An arginine projects from a helix of molybdenum cofactor biosynthesis protein C of Neisseria weaveri, beside a run of exposed isoleucines and near the edge of a strand. This surface is the target of an 81-residue helical minibinder. All structures and outcomes below are computed predictions, and none is a measurement.

Target: MINLTHLSENHTETMVDPSNKPEASATAKACGYINMNSDAIKLITQNNPQKTDVLGIARIAAIQGAKQTGFLIPLCQPAPLNHIRVDFESDLSLSRIKATVTATGNAKHSVEMDALMGVNIALLTIYDLLKAVDKNMALTHIHLQEKTNSKSENFTLTDKYENINY

Starting binder: SNLAAGFLKMSKEQLKARFEQAAEVLLDNGEDPEELISSFKSMKNFLIEMAKLSGSEEEVKKLEKDLDEIVEELKEYLANQ

Structure prediction before any mutation:
């Protein structure tokens, strides 16, 4: 039985107290691609019931994976994560899906590995769900795109792969 | 497929544990309960479709019944918050 009272919105809200000083935040964005054949990309870009199921499951997996980063990468420090956002962009002409994961957490902790983990797990999940349709998919160009910190100047790393074909 | 074969052999309790873990993570991430239910329905639908590819009609009906009950139990729990 799930005890959802420990996971409710009230649990999140009890961590916010107006008498406390605001905590600084840190954000990191990572992205990567999964390349696939035309049959697979058409399945994901066409209006059919399986499109939502595949990307929806991959989003769940990405959030789970990102929140486990500190327990999977031995020298990575576990960090409290405030939010994991997952975005997908399907590109029929390049025959690929781009996953973008944005991790937000406390500025005292680096969150770029959490964002990178989320991308890896999202793309691995898409691979797993589509492998019956395409046996030769490839995860490519997984990289850190941005990081920002409310205590310091923001840094944006240009996505050199946004327009690269192959 | 390997996904379908494993899930067809799971008890309802084992299946429920996986959905409960996903629910815990999504609630911790600040997800809207209605979007959370939608995510569980997507997981259920995909598992049922994969099971149809490799399972007997009886096995698929059992899996579908178990998953429907799990999703409904989660919906009731969330509605009572």
């Amino acid at each position: 039985m799930i005890n959802l009272t420990h996971l409710s919105e009230n649990h999140t809200e009890t961590m916010v107290d107006p008498s406390n000083k605001p905590e600084a935040s840190a954000t990191a964005k990572a992205c990567g691609y999964i390349n696939m054949n035309s049959d697979a990309i058409k399945l994901i870009t066409q209006n059919n019931p399986q499109k939502t199921d595949v990307l929806g499951i991959a989003r769940i997996a990405a959030i789970q994976g990102a929140k486990q980063t500190g327990f999977l990468i031995p020298l990575c420090q576990p960090a409290p994560l405030n939010h994991i956002r997952v975005d997908f962009e399907s590109d029929l002409s390049l025959s690929r899906i781009k996953a973008t994961v944005t991790a937000t957490g406390n500025a005292k902790h680096s969150v770029e590995m959490d964002a990178l983990m989320g991308v890896n797990i999202a793309l691995l999940t898409i691979y797993d769900l589509l492998k019956a349709v395409d046996k030769n998919m490839a995860l490519t160009h997984i990289h850190l795109q941005e990081k920002t910190n409310s205590k310091s100047e923001n840094f944006t790393l240009t996505d050199k792969y946004e327009n690269i074909n192959y | 497929s390997n996904l379908a074969a494993g899930f067809l052999k799971m008890s309802k309790e084992q299946l429920k544990a996986r959905f409960e873990q996903a629910a815990e993570v999504l609630l911790d991430n600040g997800e809207d309960p209605e979007e959370l239910i939608s995510s569980f329905k997507s997981m259920k639908n995909f598992l049922i479709e994969m099971a149809k590819l490799s399972g007997s009609e009886e096995e698929v009906k059992k899996l579908e019944k178990d998953l429907d009950e799990i999703v409904e139990e989660l919906k009731e729990y969330l509605a009572n918050q």

Mutations always refer to the binder. Each design is made from, and compared with, the template, which is the best design up to that point.

The modeled complex suggests that Ser39Glu with Ser42Gly tightens binding. In the binder's second helix, Ser39 only grazes target Ile60, whereas Glu39 forms a salt bridge with target Arg59, already the partner of binder Glu31. Position 42 stays marginal, and the pose shifts. The added charge pair is the likelier cause, though it is not tested alone. Both mutations enter the template.

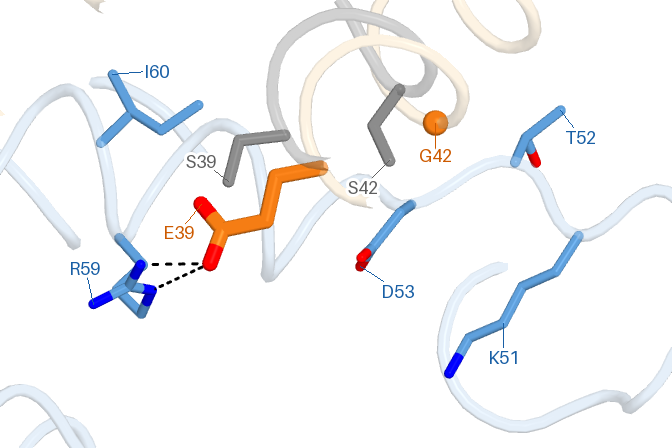
Ser39Glu and Ser42Gly near target Lys51, Thr52, Asp53, Arg59 and Ile60, with old side chains gray, new ones orange and target residues blue. Only one of the repeated predictions is pictured each time, with dashes for its possible hydrogen bonds; the description keeps to bonds found in a majority of the models.

With the template as the baseline, Gly30Ala with Asn45Val sharply lowers predicted affinity. Loop position 30 has no stable target contact either way, and position 45, in the second helix, only brushes the region of target Gln50. The contacts do not explain the loss, although the loop may need glycine's backbone freedom, and valine is a poor helix former.

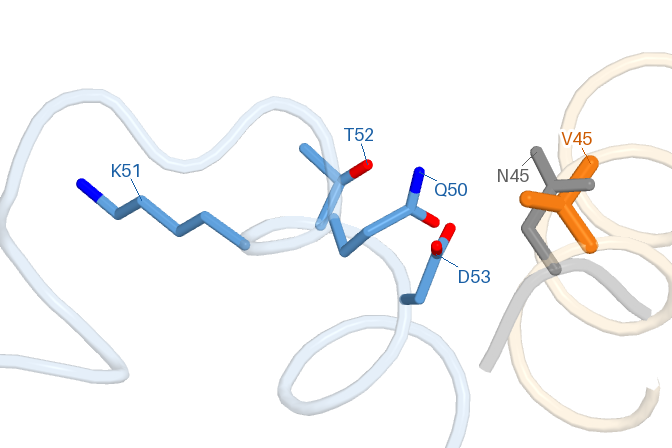
Asn45Val beside target Gln50, Lys51, Thr52 and Asp53.

Annotation for Asn29Val with Glu31Trp: predicted to be strongly affinity-reducing. Asn29, ending the first helix, packs against target Ile63, Lys67, His83 and Ile84, hydrogen-bonding to His83 through its own backbone and also to the backbone of Ile84. Valine lacks the polar amide, and tryptophan cannot replace the salt bridge from Glu31 to target Arg59. No reliable pose emerges, and either mutation could be responsible.

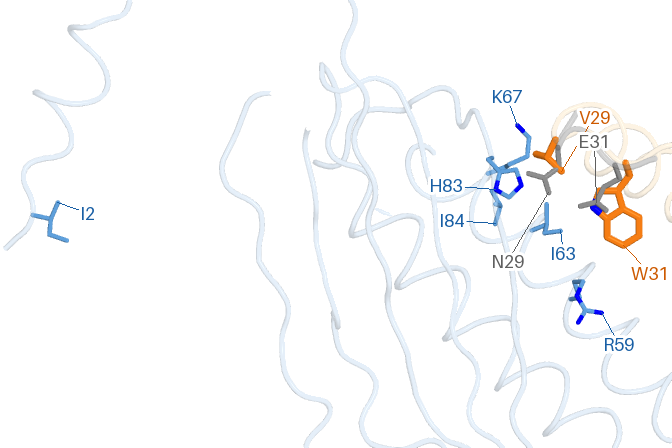
Asn29Val and Glu31Trp with target Arg59, Ile63, Lys67, His83 and Ile84.

For Glu31Gln with Met43Gln, the model expects binding to fall steeply. Gln31 keeps the shape of glutamate but not the charge that pairs with target Arg59, while Gln43 puts an amide where methionine, in the second helix, rests on hydrophobic target Ile57. Both changes plausibly contribute, and the binder can no longer be placed with confidence.

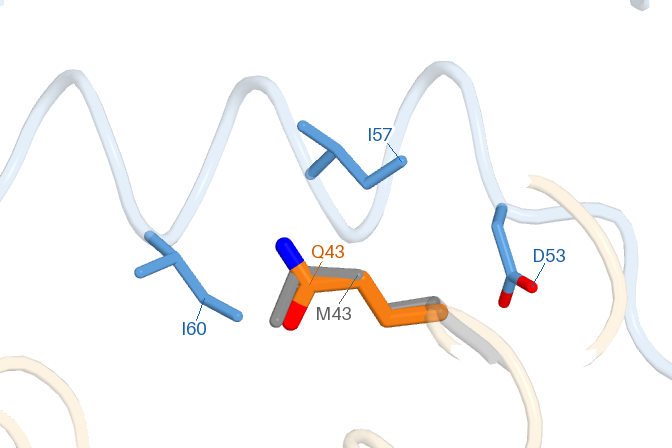
Met43Gln with target Asp53, Ile57 and Ile60.

Next to the template, the Phe40Met and Phe46His variant is predicted to bind far worse. Position 40 remains at the fringe of target Ile60. Phe46, in the second helix, covers target Thr52, Val54, Ile57 and Leu129, but in the shifted pose His46 retains only Ile57 and Leu129. A smaller, more polar ring probably suits this largely hydrophobic patch poorly.

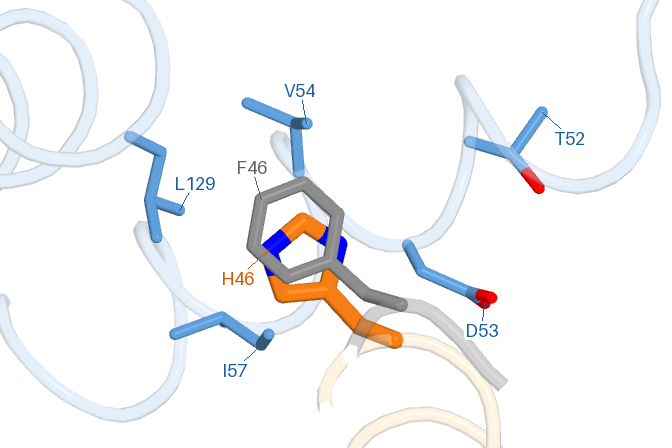
Phe46His with target Thr52, Asp53, Val54, Ile57 and Leu129.

The modeled complex suggests that combining Val25Ser, Gly30Met, Glu31Tyr and Asn45Ser loosens binding. In the first helix, Val25 lies against target Ile63, Gln64 and Lys67, whereas Ser25 reaches only Gln64. Tyr31 trades the salt bridge with target Arg59 for packing on Ile63, and Met30 and Ser45 make only glancing contacts. The lost charge pair is a plausible cause, but several mutations and a shifted pose prevent firm attribution.

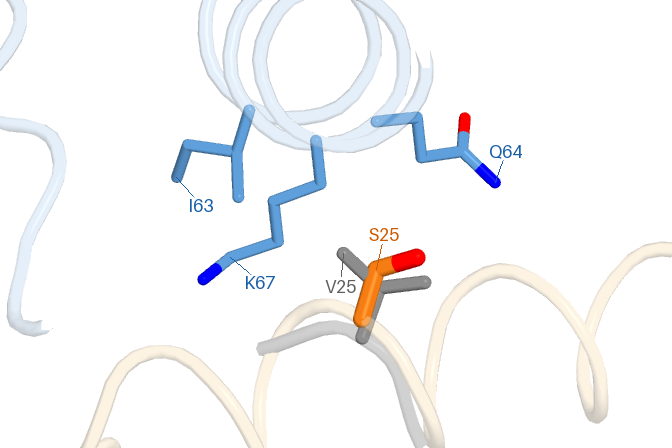
Val25Ser with target Ile63, Gln64 and Lys67.

Against the template, Leu3Tyr, Asp28Leu, Asn29Arg and Phe40Tyr together greatly lower predicted affinity. Leucine cannot form the salt bridge that Asp28 makes with target Lys67, and Arg29 brings a long, positive side chain near that same lysine, in place of the compact, hydrogen-bonding asparagine. The tyrosines replace Leu3, which rests on target Leu129, and the peripheral Phe40. With no credible pose, these effects cannot be separated.

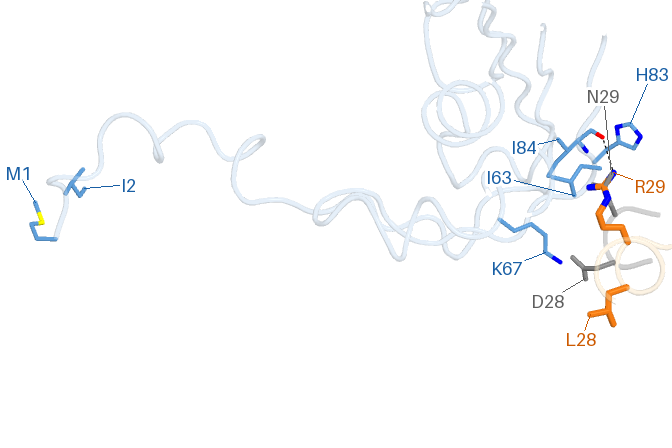
Asn29Arg and Asp28Leu with target Ile63, Lys67, His83 and Ile84.

Annotation for Val25Ala with Leu53Lys: predicted to be affinity-enhancing. Ala25 keeps only target Gln64 from valine's contacts, but the pose shifts and binder Leu26 now packs on target Ile63. Binder position 53 makes no lasting target contact. A small, helix-favoring residue may let the first helix settle differently, although Ser25 was also small and accompanied a loss, and Lys53 could act indirectly. Both mutations are carried forward.

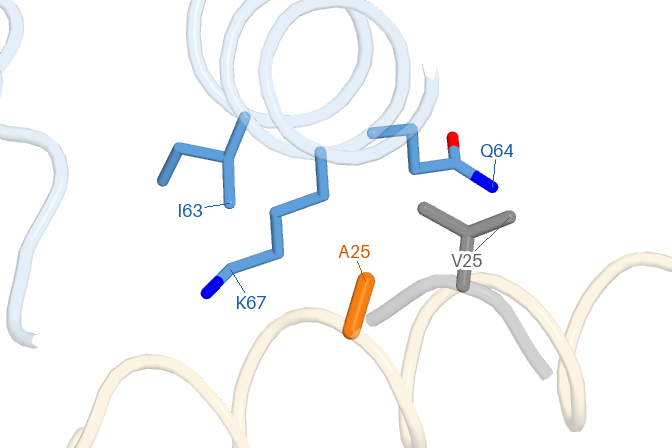
Val25Ala with target Ile63, Gln64 and Lys67.

For Ala5Tyr with Glu31Asp, the model expects binding to fall. Position 5, in the N-terminal loop, engages the target with neither side chain, and Asp31 preserves the salt bridge to target Arg59. As the pose shifts, binder Ala25 leaves target Gln64 and joins Asp28 in packing on target Lys67, which Asn29 releases. The shorter acid may keep its partner only by displacing the neighboring helix.

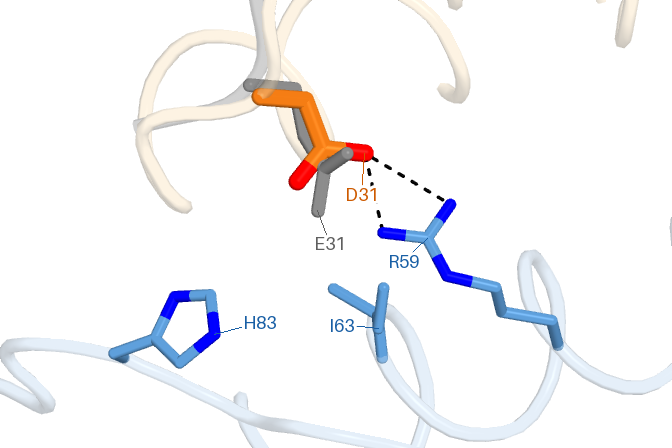
Glu31Asp with target Arg59, Ile63 and His83.

Next to the template, the variant carrying Lys12Arg, Ala22Gly, Glu24Gln and Leu27Lys is predicted to bind worse. All lie in the first helix, and only position 22 touches the target, lightly, at Ile60 and Gln64. The pose shifts and binder Phe40 gains packing on target Ile60, but target Lys67 loses its salt bridge with Asp28 and its packing with Asn29. Glycine may destabilize the helix, and the more positive surface may disfavor that lysine.

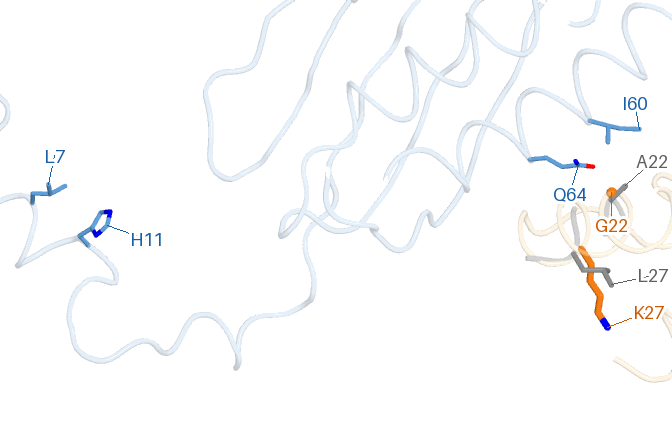
Ala22Gly and Leu27Lys with target Leu7, His11, Ile60 and Gln64.

The modeled complex suggests that Ala5Tyr, Arg18Lys, Leu36Met and Val60Ala jointly tighten binding. Unlike Ala5, Tyr5 here hydrogen-bonds to the backbone of target Leu129 and packs on target Ala132, while the other mutated positions stay off the interface. In the shifted pose, binder Leu3 leaves Leu129 and Asp28 gains packing on target Lys67. Tyr5 made no such contacts alongside Asp31, so its role appears to depend on context. All these mutations join the template.

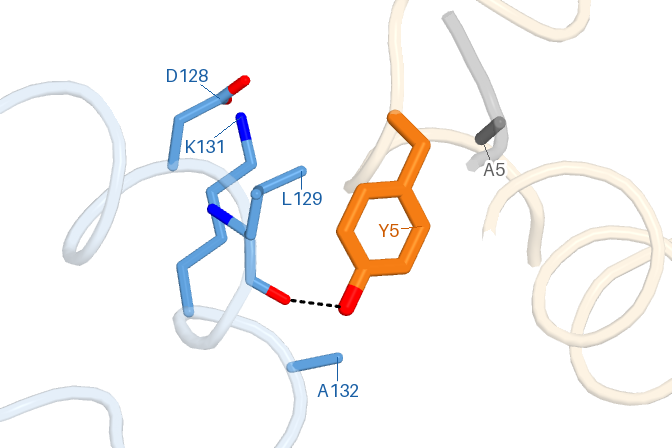
Ala5Tyr with target Asp128, Leu129, Lys131 and Ala132, the old binder superposed on the new pose.

With the template as the baseline, the set Gln21Thr, Ala22Val, Met43Leu and Glu49Asp lowers predicted affinity. Val22 packs on target Ile60, which alanine only skims, and Leu43 keeps methionine's contact with target Ile57. Thr21 remains marginal and Asp49 out of contact, while binder Asp28 loses its packing on target Lys67. The contacts offer little explanation, but threonine, valine and aspartate all favor helices less than the residues they replace.

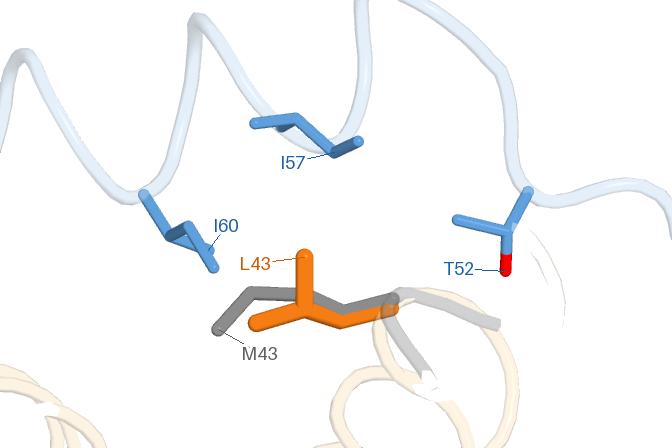
Met43Leu with target Thr52, Ile57 and Ile60, the old binder superposed on the new pose.

Annotation for Ala25Arg with Phe46Ala: predicted to be strongly affinity-reducing. Arg25 places a bulky cation where alanine lies against target Gln64, close to Lys67. Ala46 removes the ring that covers target Asp53, Val54, Ile57 and Leu129. No dependable pose results. The loss agrees with the His46 design, though crowding at position 25 may contribute.

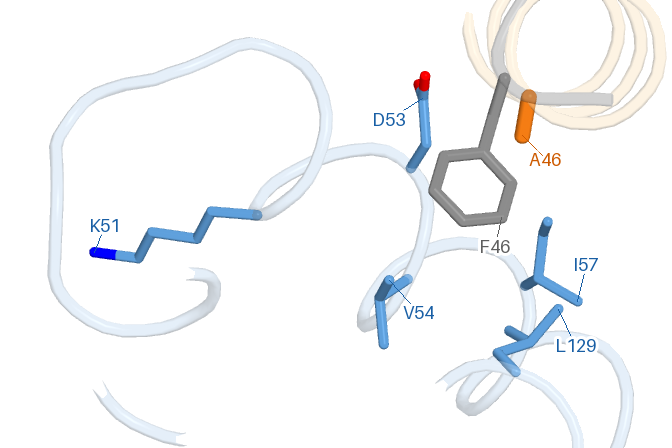
Phe46Ala with target Lys51, Asp53, Val54, Ile57 and Leu129.

For Tyr5Ser with Met43Leu, the model expects binding to hold at about the same level. Ser5 gives up tyrosine's contacts with target Leu129 and Ala132, and Leu43 again packs on target Ile57. Unless the effects cancel, the tyrosine contacts are dispensable and either hydrophobic residue serves at position 43. The template is unchanged.

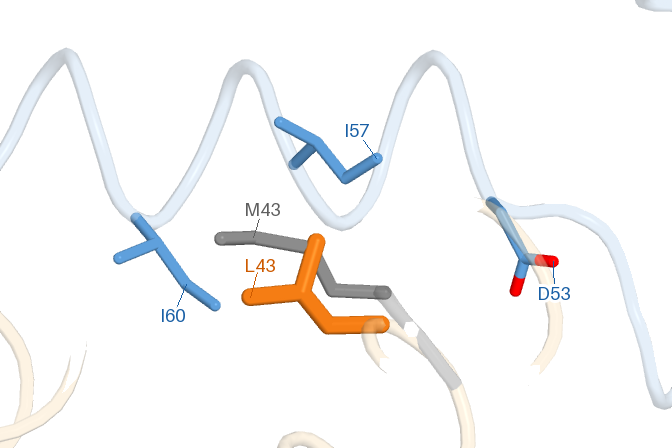
Met43Leu with target Asp53, Ile57 and Ile60.

Next to the template, the Glu31Tyr and Glu49His variant is predicted to bind far worse. Tyr31 again exchanges the salt bridge with target Arg59 for packing on Ile63, and His49 grazes target Leu43, where glutamate has no stable contact. Binder Ala25 and Asn29 lose their packing on target Gln64 and Lys67, respectively. Aromatic packing seems a poor substitute for the charge pair.

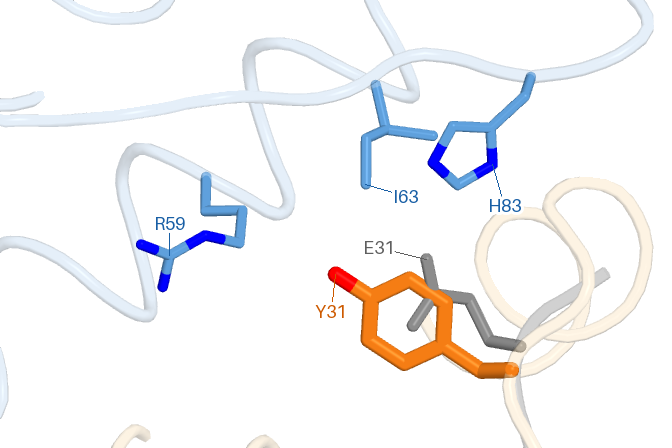
Glu31Tyr with target Arg59, Ile63 and His83.

The best design overall carries Ala5Tyr, Arg18Lys, Val25Ala, Leu36Met, Ser39Glu, Ser42Gly, Leu53Lys and Val60Ala. Its interface is modeled with confidence, and it is predicted to bind far better than the starting binder.

Final binder: SNLAYGFLKMSKEQLKAKFEQAAEALLDNGEDPEEMISEFKGMKNFLIEMAKKSGSEEEAKKLEKDLDEIVEELKEYLANQ

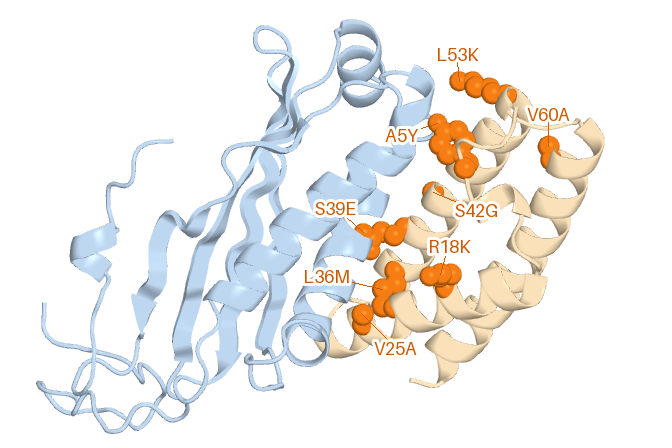
The final complex, with the target pale blue, the binder pale orange and side chains that differ from the start as orange spheres.

Although no mutation is tested alone, the predictions favor acidic residues facing the target's positive charges: Glu31 and Glu39 at Arg59, and Asp28 at Lys67. Every design that replaces Glu31 fares worse, even with aspartate. They also favor binder Asn29 against target His83 and Ile84, and a small residue at binder position 25, preferably alanine, beside target Gln64. The hydrophobic surface is best served by binder Phe46 over target Val54, Ile57 and Leu129, methionine or leucine at position 43 on Ile57, and Leu26 on Ile60, while Tyr5 appears optional. The predictions argue against smaller or more polar residues at position 46, a polar residue at 43, added positive charge near target Lys67 and, more tentatively, poor helix formers in the first helix or loss of the loop's Gly30.